# Side-chain replacements in a nanobody directed at PemK

The target is the growth inhibitor PemK from Arcobacteraceae.

Target sequence: MNILQYNIYTFNSENSEEMIYAVVLSPNEMNEVLKTVIVAPLCNQCDITPTTFLIDDITRVRLDQITTIEKINVDNYIAKINDSQIQKIKNTLDEMLIK

Starting nanobody, numbered sequentially rather than by an antibody scheme: QVQLQESGGGLVQPGGSLRLSCAASGSISSRTIRGWYRQAPGKQRELVAAIGSDDHTNYADSVKGRFTISRDNAKNTVYLQMNSLKPEDTAVYYCTADDLSRMTRYWGQGTQVTVSS

Predicted starting complex, target first:
């Protein structure tokens, strides 16, 4: 399965029977070459904060919980996020990590 | 809250075709992702095909070019068209619905597909 930046996937969890829902943040050049991808997990019941915000009516992305997951753990493609949501992620990462 | 029922499995010869159907009952949101997994005896369950809410499709490498997933939203039904079947396609096929709003996967009861001469 090709894993693409700003797409949402499910990943198998080694520590739980539950699937991890996450948006891929790493660029496609890295996704093609490395064994891992960089992701931000999704949640439905976490508080809205400057680093945790809605990507649809209910689902939130947690940019303060960025992690790496091995590509062998990818399970299924779920969705892509729209351009305005991508831009908000980029702006937030810029504030958190660059500025 | 969501129930999934597979149909269309059976015995078929190598090179043959089958079409699986998965009807969903209950409330299905527009963000529901539909898929097919299969499990052969003694093997782990694996993804076969999935179709996202944006109609994006994904296939296991072992079935690309032979299997096609599609859906009919009016009937809340997804289909798996399986062509050029091989003995290694023998498995129980399960349909799934991933409800992103609840971050929960629903499973059907499974339908047997047997490819044998």
């Amino acid at each position: 399965m090709n894993i693409l930046q700003y797409n949402i996937y499910t990943f198998n969890s080694e520590n739980s029977e539950e699937m991890i829902y996450a948006v891929v943040l790493s660029p496609n050049e890295m996704n093609e070459v490395l064994k891992t991808v960089i992701v931000a997990p999704l949640c439905n019941q976490c508080d809205i904060t400057p680093t945790t915000f809605l990507i649809d009516d209910i689902t939130r992305v947690r940019l303060d919980q960025i992690t790496t997951i091995e590509k062998i753990n990818v399970d299924n493609y779920i969705a892509k996020i729209n351009d305005s949501q991508i831009q908000k992620i980029k702006n937030t990462l810029d504030e958190m990590l660059i500025k | 809250q969501v129930q999934l029922q597979e149909s269309g499995g059976g015995l078929v010869q190598p090179g043959g075709s089958l079409r699986l159907s998965c009807a969903a009952s209950g409330s299905i949101s527009s963000r529901t992702i539909r898929g097919w997994y299969r499990q052969a005896p003694g093997k782990q369950r694996e993804l076969v095909a999935a179709i996202g809410s944006d109609d994006h499709t994904n296939y296991a490498d072992s079935v690309k070019g032979r299997f096609t997933i599609s859906r009919d939203n009016a009937k809340n039904t997804v289909y798996l068209q399986m062509n050029s079947l091989k003995p290694e396609d023998t498995a129980v096929y399960y349909c799934t619905a991933d409800d992103l709003s609840r971050m929960t996967r629903y499973w059907g009861q499974g339908t047997q597909v047997t490819v044998s001469s």

All structures and binding effects described here are predicted by computation, and none is measured in the laboratory.

## 1. Met103Tyr

The first step places tyrosine at CDR3 position 103, where methionine lies against target Tyr21, Leu42, Cys43 and Asn44. In this variant, the binder's predicted hold on the target is weaker. The tyrosine hydrogen-bonds to target Thr59 but leaves Asn44, while binder Asp98 trades contact with target Ile78 for a hydrogen bond to Tyr21. A rigid ring may fit here less well than an aliphatic chain.

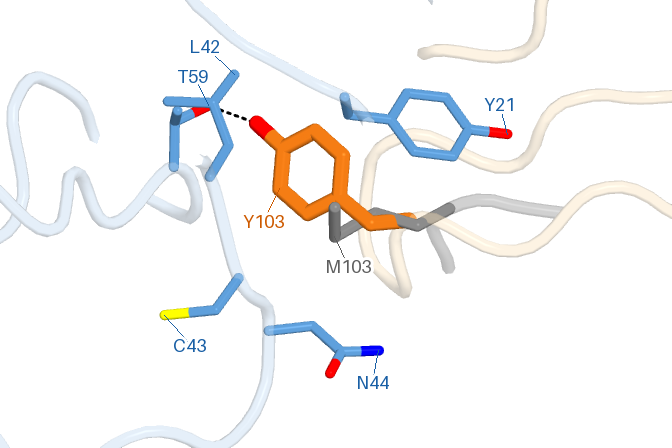
Met103Tyr, with the old side chain in gray, the new in orange, and target Tyr21, Leu42, Cys43, Asn44 and Thr59 in blue. Throughout, dashed lines are the polar contacts of just the one model drawn; the description keeps to bonds found in a majority of the models.

## 2. Leu100Phe + Thr104Leu

In CDR3, Leu100 rests on target Tyr21 and Ile78, and Thr104 only grazes Tyr21. Predicted affinity after both replacements is essentially unchanged, and the parent sequence is retained. Phe100 additionally reaches target Ile8, Leu42 and Thr59, while Leu104 remains peripheral. Binder Asp98 loses contact with target Ile78, which may offset the broader packing.

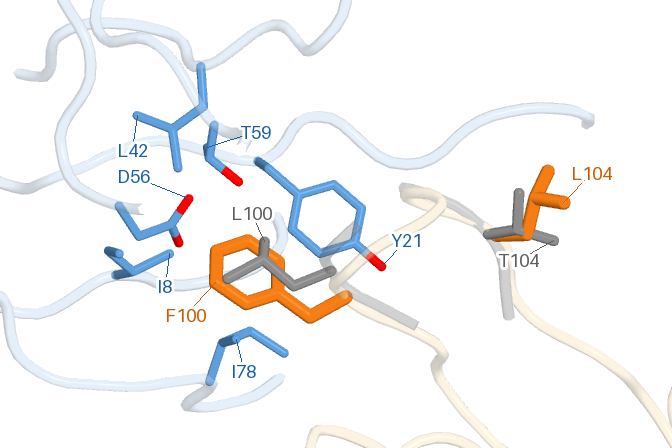
Leu100Phe + Thr104Leu, with target Ile8, Tyr21, Leu42, Thr59 and Ile78.

## 3. Gly52Val + Asp54Glu

Neither Gly52 nor Asp54, both in CDR2, makes a steady contact with PemK. The modelled interaction between the target and this variant suffers. Val52 meets target Tyr77 and Ile78, Glu54 stays free, and binder Asn58 hydrogen-bonds to target Asn76, but binder Asp98 leaves target Ile78. The branched valine may crowd this surface, although its effect cannot be separated from the glutamate's.

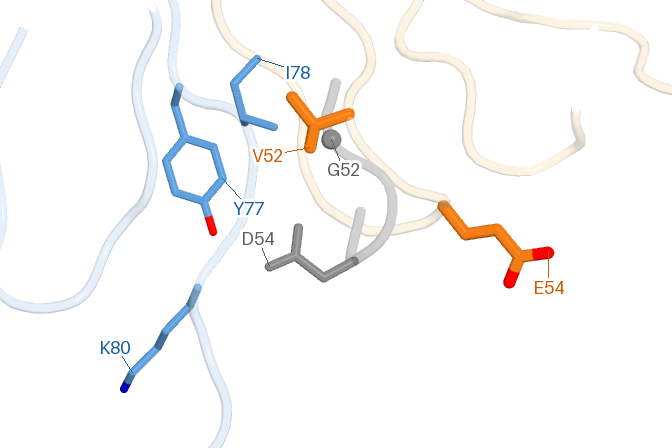
Gly52Val + Asp54Glu, with target Tyr77, Ile78 and Lys80.

## 4. Arg105His

Histidine replaces CDR3 Arg105, which forms a salt bridge with target Asp75. In the prediction, the variant looks like a much worse binder than the parent sequence. No reliable binding geometry emerges. Histidine, being shorter and mostly uncharged, probably cannot maintain the ion pair.

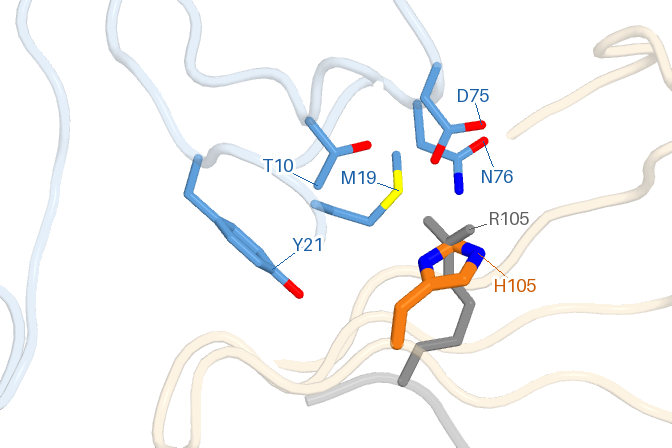
Arg105His, with target Thr10, Met19, Tyr21 and Asp75.

## 5. Asp98Met + Thr104Leu

This step alters two CDR3 residues: Asp98, which contacts target Ile78, and Thr104, at the edge of target Tyr21. The binder's computed hold on the target is far weaker. The nanobody shifts, bringing its Met98 and Leu100 onto target Met19, with Leu104 brushing target Glu17 and Met19. Binder Tyr37, Leu47 and Met103 lose their packing against target Asp75, Asn76 and Leu42, respectively, and the new contacts apparently do not compensate.

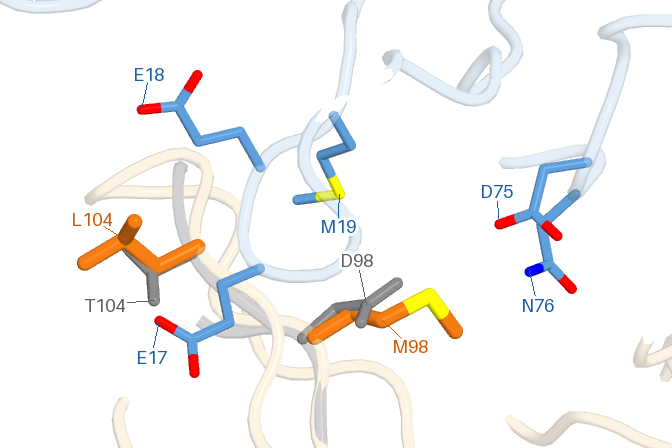
Asp98Met + Thr104Leu, with the old binder laid onto the new pose beside target Glu17, Met19, Asp75 and Asn76.

## 6. Arg31Thr + Arg105Tyr

Both arginines form salt bridges, Arg31 of CDR1 with target Asp56 and Arg105 of CDR3 with target Asp75. Expected affinity after their replacement is greatly reduced. The binder cannot be placed with confidence, so no new contacts can be assigned. Loss of charge pairing is a plausible cause, but this step does not show which arginine matters more.

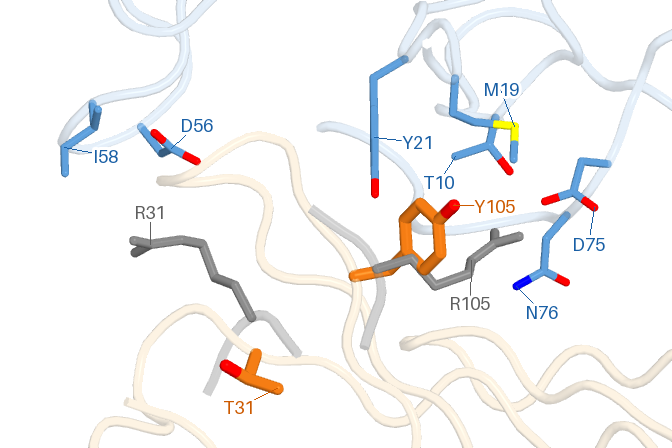
Arg31Thr + Arg105Tyr, with target Tyr21, Asp56, Ile58 and Asp75.

## 7. Arg105Tyr

Here tyrosine replaces binder Arg105, the partner of target Asp75, while binder Arg31 stays. The predicted interaction with the target suffers severely. The complex again lacks a dependable arrangement. This replacement is thus sufficient for a large loss, which suggests that bulk and a hydroxyl group cannot stand in for the positive charge.

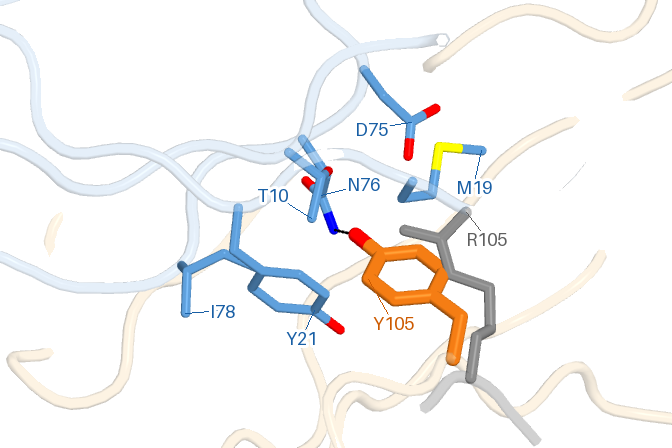
Arg105Tyr, with target Thr10, Met19, Tyr21 and Asp75.

## 8. Asp98Val

Binder Asp98, which sits against target Ile78, becomes valine. The modelled variant looks like a far poorer binder than the parent sequence. Its position on PemK is uncertain. Although valine might seem a natural neighbor for isoleucine, the aspartate probably supplies more than packing, perhaps a polar interaction or support for the shape of CDR3.

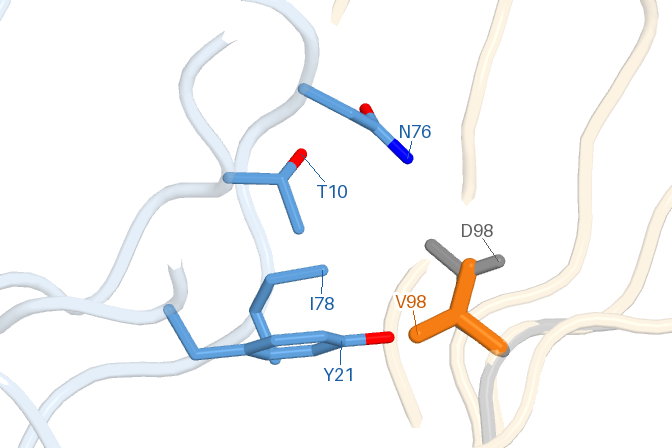
Asp98Val, laid onto the earlier design's pose, with target Thr10, Tyr21, Asn76 and Ile78.

## 9. Asp98Thr

Threonine, a small polar residue, replaces the same binder aspartate beside target Ile78. In this variant, the predicted hold on the target is much weaker. There is no trustworthy structure to explain the loss, but a hydroxyl on a branched side chain appears to be no substitute for the carboxylate.

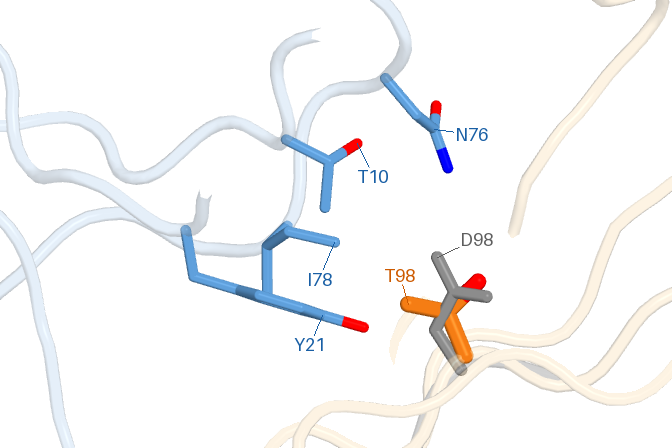
Asp98Thr, with target Thr10, Tyr21, Asn76 and Ile78.

## 10. Asn58Ser + Met103Leu

Asn58 of CDR2 skims target Met1 and Asn76, whereas Met103 of CDR3 covers target Tyr21, Leu42, Cys43 and Asn44. Computed affinity after these replacements is improved, and the variant becomes the parent sequence. Leu103 keeps the methionine's partners, Ser58 remains marginal, and binder Asp98 now contacts and hydrogen-bonds to target Tyr21. The less flexible leucine may seat CDR3 better, though neither replacement is tested alone.

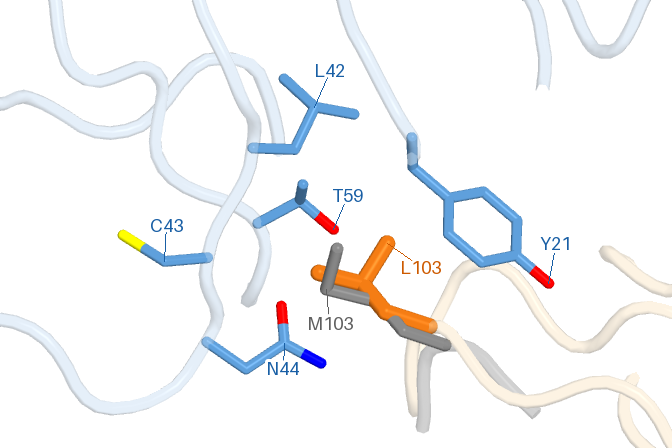
Met103Leu, with target Tyr21, Leu42, Cys43 and Asn44.

## 11. Asp54Val

Valine replaces CDR2 Asp54, which now lightly touches target Tyr77. The interaction between the target and the variant is predicted to suffer. Val54 finds no stable partner, and the salt bridge from binder Arg31 to target Asp56 disappears. The cost may therefore be indirect, arising from how the neighboring loops sit.

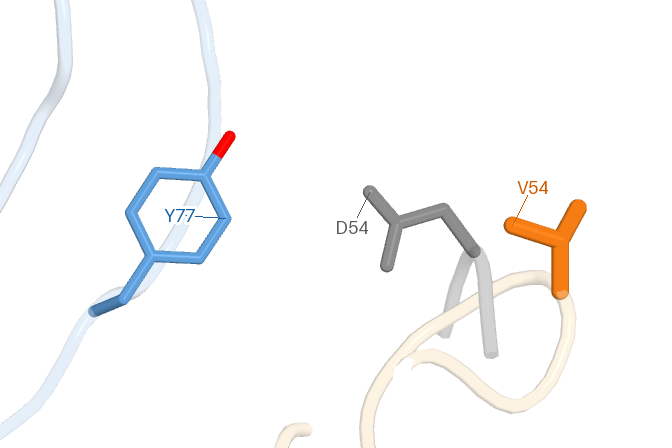
Asp54Val, with target Tyr77.

## 12. Asp98Lys + Arg105Asn

Binder Asp98 engages target Tyr21 and Ile78, and binder Arg105 lies along target Met19 while pairing with Asp75. With lysine and asparagine in their places, the variant is expected to bind far worse than the parent sequence. No convincing complex results. Reversing one charge and removing the other probably disrupts two positions already seen to be sensitive.

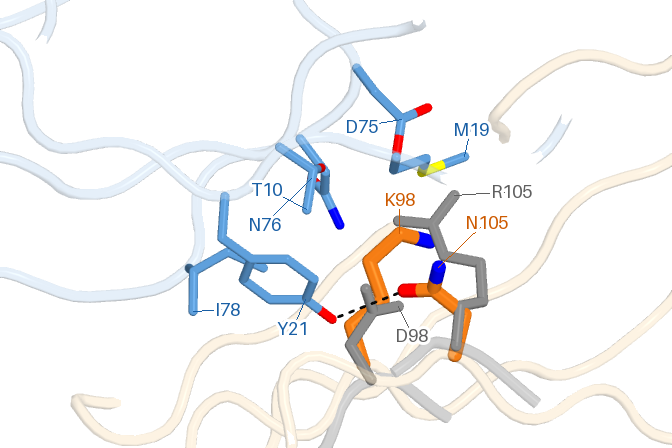
Asp98Lys + Arg105Asn, with target Met19, Tyr21, Asp75 and Ile78.

## 13. Ile33Ala + Ser101Arg

Ile33 of CDR1 leans on target Ile78, and Ser101 of CDR3 hydrogen-bonds through its backbone to target Asn44. In the double variant, the binder's modelled hold is stronger, and both replacements are carried forward. Arg101 keeps the backbone bond, forms a salt bridge with target Asp57 and lies against Ile58. Ala33 still touches target Ile78, which now shares a backbone hydrogen bond with binder Ser53. Binder Asp54 and Leu100 also gain packing against target Tyr77 and Ile8, respectively. The smaller alanine may let CDR2 approach while the arginine extends the interface, but their shares are unresolved.

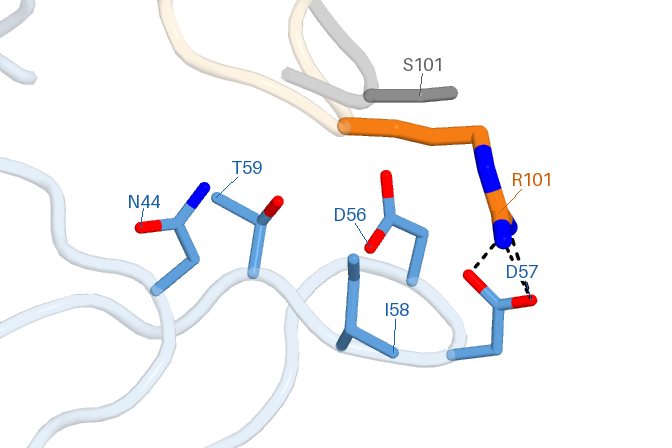
Ser101Arg, with target Asn44, Asp57 and Ile58.

## 14. Asp98Phe + Leu103Glu

Binder Asp98 hydrogen-bonds to target Tyr21 and touches Ile78, while binder Leu103 occupies the patch formed by target Tyr21, Leu42, Cys43 and Asn44. Predicted affinity after this step is reduced. The nanobody repositions, with Phe98 spreading over target Thr10, Met19, Tyr21 and Ile78. Glu103 hydrogen-bonds to target Tyr21 and the Asn44 backbone but leaves Leu42, and binder Leu100 loses target Ile8 and Thr59. Exchanging acidic and hydrophobic character at these positions seems to unseat CDR3.

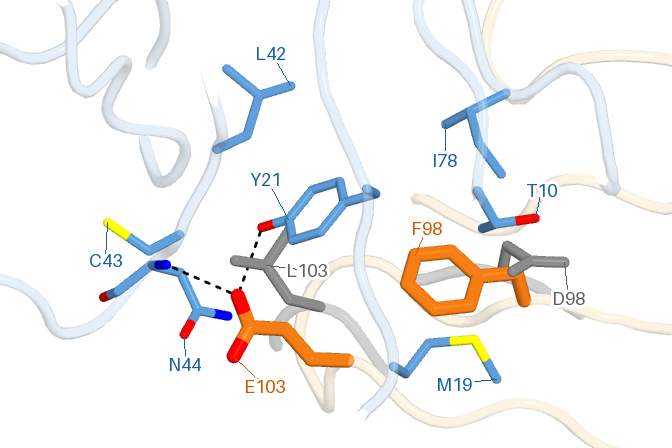
Asp98Phe + Leu103Glu, with target Met19, Tyr21, Leu42, Asn44 and Ile78.

## 15. Arg105Tyr

This replacement recurs in a parent sequence whose Arg105 pairs with target Asp75, hydrogen-bonds to Thr10 and bonds through its backbone to Tyr21. The computed interaction with the target suffers greatly. Tyr105 instead lies on target Met19 and hydrogen-bonds to the Glu17 backbone. Binder Asp98 gains a hydrogen bond to target Asn76 but loses its packing against Tyr21. The gains of earlier steps apparently cannot make up for the missing arginine.

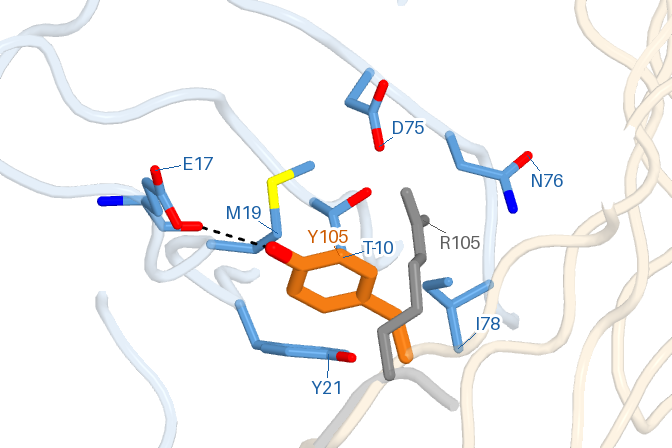
Arg105Tyr, with target Thr10, Glu17, Met19, Tyr21 and Asp75.

## 16. Ser58Pro

Proline replaces CDR2 Ser58, which has no consistent partner on the target. By prediction, the variant looks like neither a better nor a worse binder than the parent sequence, and it is not adopted. The proline ring meets target Tyr77, but contact from this apparently peripheral position seems to count for little.

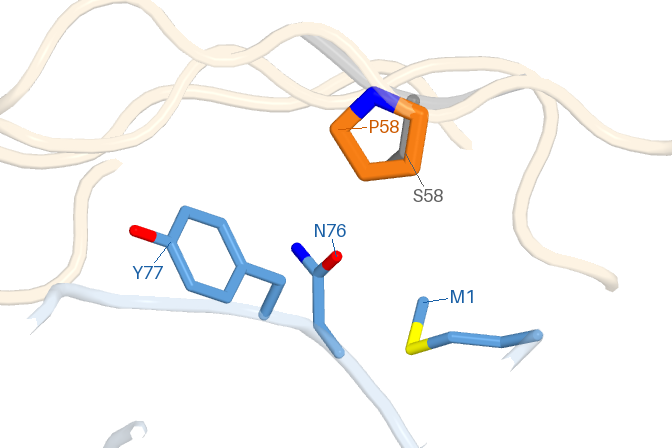
Ser58Pro, with target Met1, Asn76 and Tyr77.

## 17. Leu103Gln

Glutamine takes the place of binder Leu103 against target Tyr21, Leu42, Cys43 and Asn44. The binder's expected hold on the target is far weaker. Gln103 keeps those neighbors and adds a hydrogen bond to target Asn44. However, binder Leu100 and Arg105 lose their backbone bonds to target Thr59 and Tyr21, respectively, and binder Asp98 no longer rests on that tyrosine. A polar amide probably suits this largely hydrophobic patch poorly and disturbs the surrounding loop.

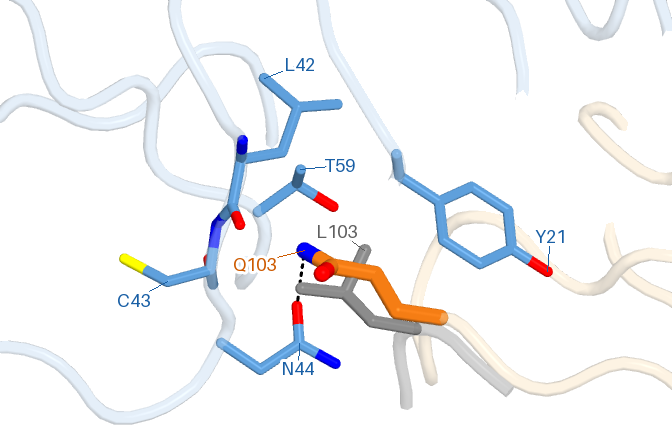
Leu103Gln, with target Tyr21, Leu42, Cys43, Asn44 and Thr59.

## 18. Gly52Ala

This step adds a methyl group to CDR2 Gly52, which scarcely reaches target Tyr77 and Ile78. Modelled affinity after the replacement is improved, and the variant becomes the parent sequence. Ala52 fits against both residues, and binder Ser53 gains a further hydrogen bond to the backbone of target Ile78. The methyl likely fills a small gap. Valine in step 3 may have been too large, although it came with another replacement and in an earlier parent sequence.

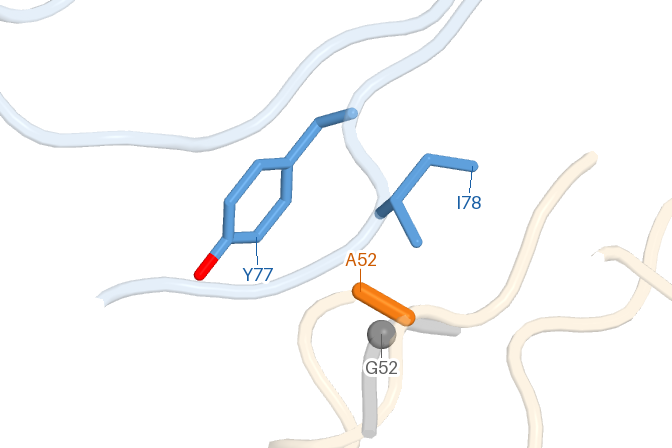
Gly52Ala, with target Tyr77 and Ile78.

## 19. Arg101Gln

Glutamine replaces binder Arg101, which pairs with target Asp57, lies against Ile58 and bonds through its backbone to Asn44. The predicted interaction is essentially unaffected, and the parent sequence keeps arginine. Gln101 lacks the salt bridge but preserves the other contacts, suggesting that the charge contributes little here.

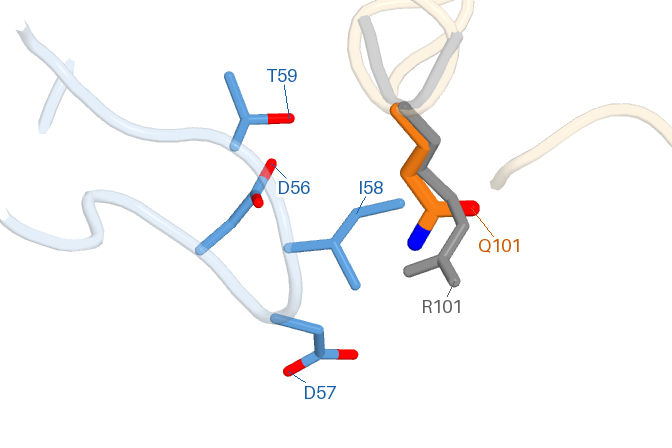
Arg101Gln, with target Asp56, Asp57, Ile58 and Thr59.

## What the predictions favor against PemK

The best design is that of step 18, carrying Ile33Ala + Gly52Ala + Asn58Ser + Ser101Arg + Met103Leu. It is predicted to bind far better than the starting nanobody, and its interface is modelled with confidence.

Final sequence: QVQLQESGGGLVQPGGSLRLSCAASGSISSRTARGWYRQAPGKQRELVAAIASDDHTSYADSVKGRFTISRDNAKNTVYLQMNSLKPEDTAVYYCTADDLRRLTRYWGQGTQVTVSS

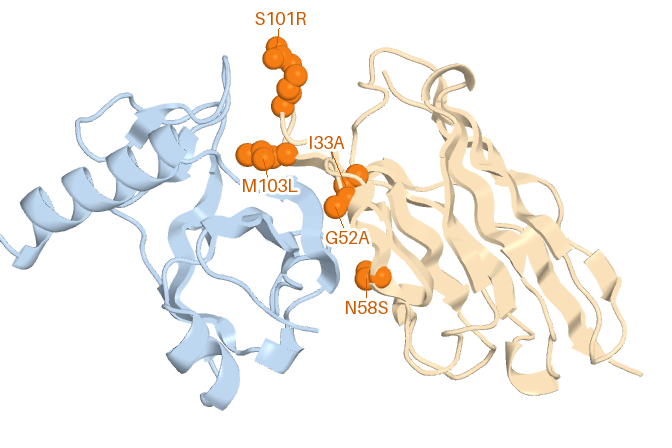
The whole final complex, with the target in pale blue, the binder in pale orange and the side chains that differ from the start as orange spheres.

The predictions favor a CDR3 organized around target Tyr21. Binder position 105 calls for arginine, which pairs with target Asp75, and position 98 for aspartate, which hydrogen-bonds to Tyr21. Every variant that alters either fares worse. Binder position 103 favors an aliphatic residue such as leucine against target Leu42 and Cys43. Position 100 supplies hydrophobic packing, with no evident gain from the variant bearing phenylalanine, and position 101 accepts arginine or glutamine along target Ile58.

Around target Tyr77 and Ile78, the predictions favor small side chains and close backbone contact. Alanine helps at binder position 52 and is compatible at 33, with binder Ser53 bonding to the target backbone. Binder Asp54 is best retained, whereas position 58 is tolerant. Binder Tyr37, Leu47 and His56 contact target Asp75, Asn76 and Tyr77, respectively, but their preferences are untested.

The changes to avoid are replacing binder Asp98 or Arg105, placing polar or aromatic groups at 103, and possibly adding more than a methyl at 52. An extra hydrogen bond or a wider contact brings no predicted benefit when the rest of CDR3 loses its fit in exchange.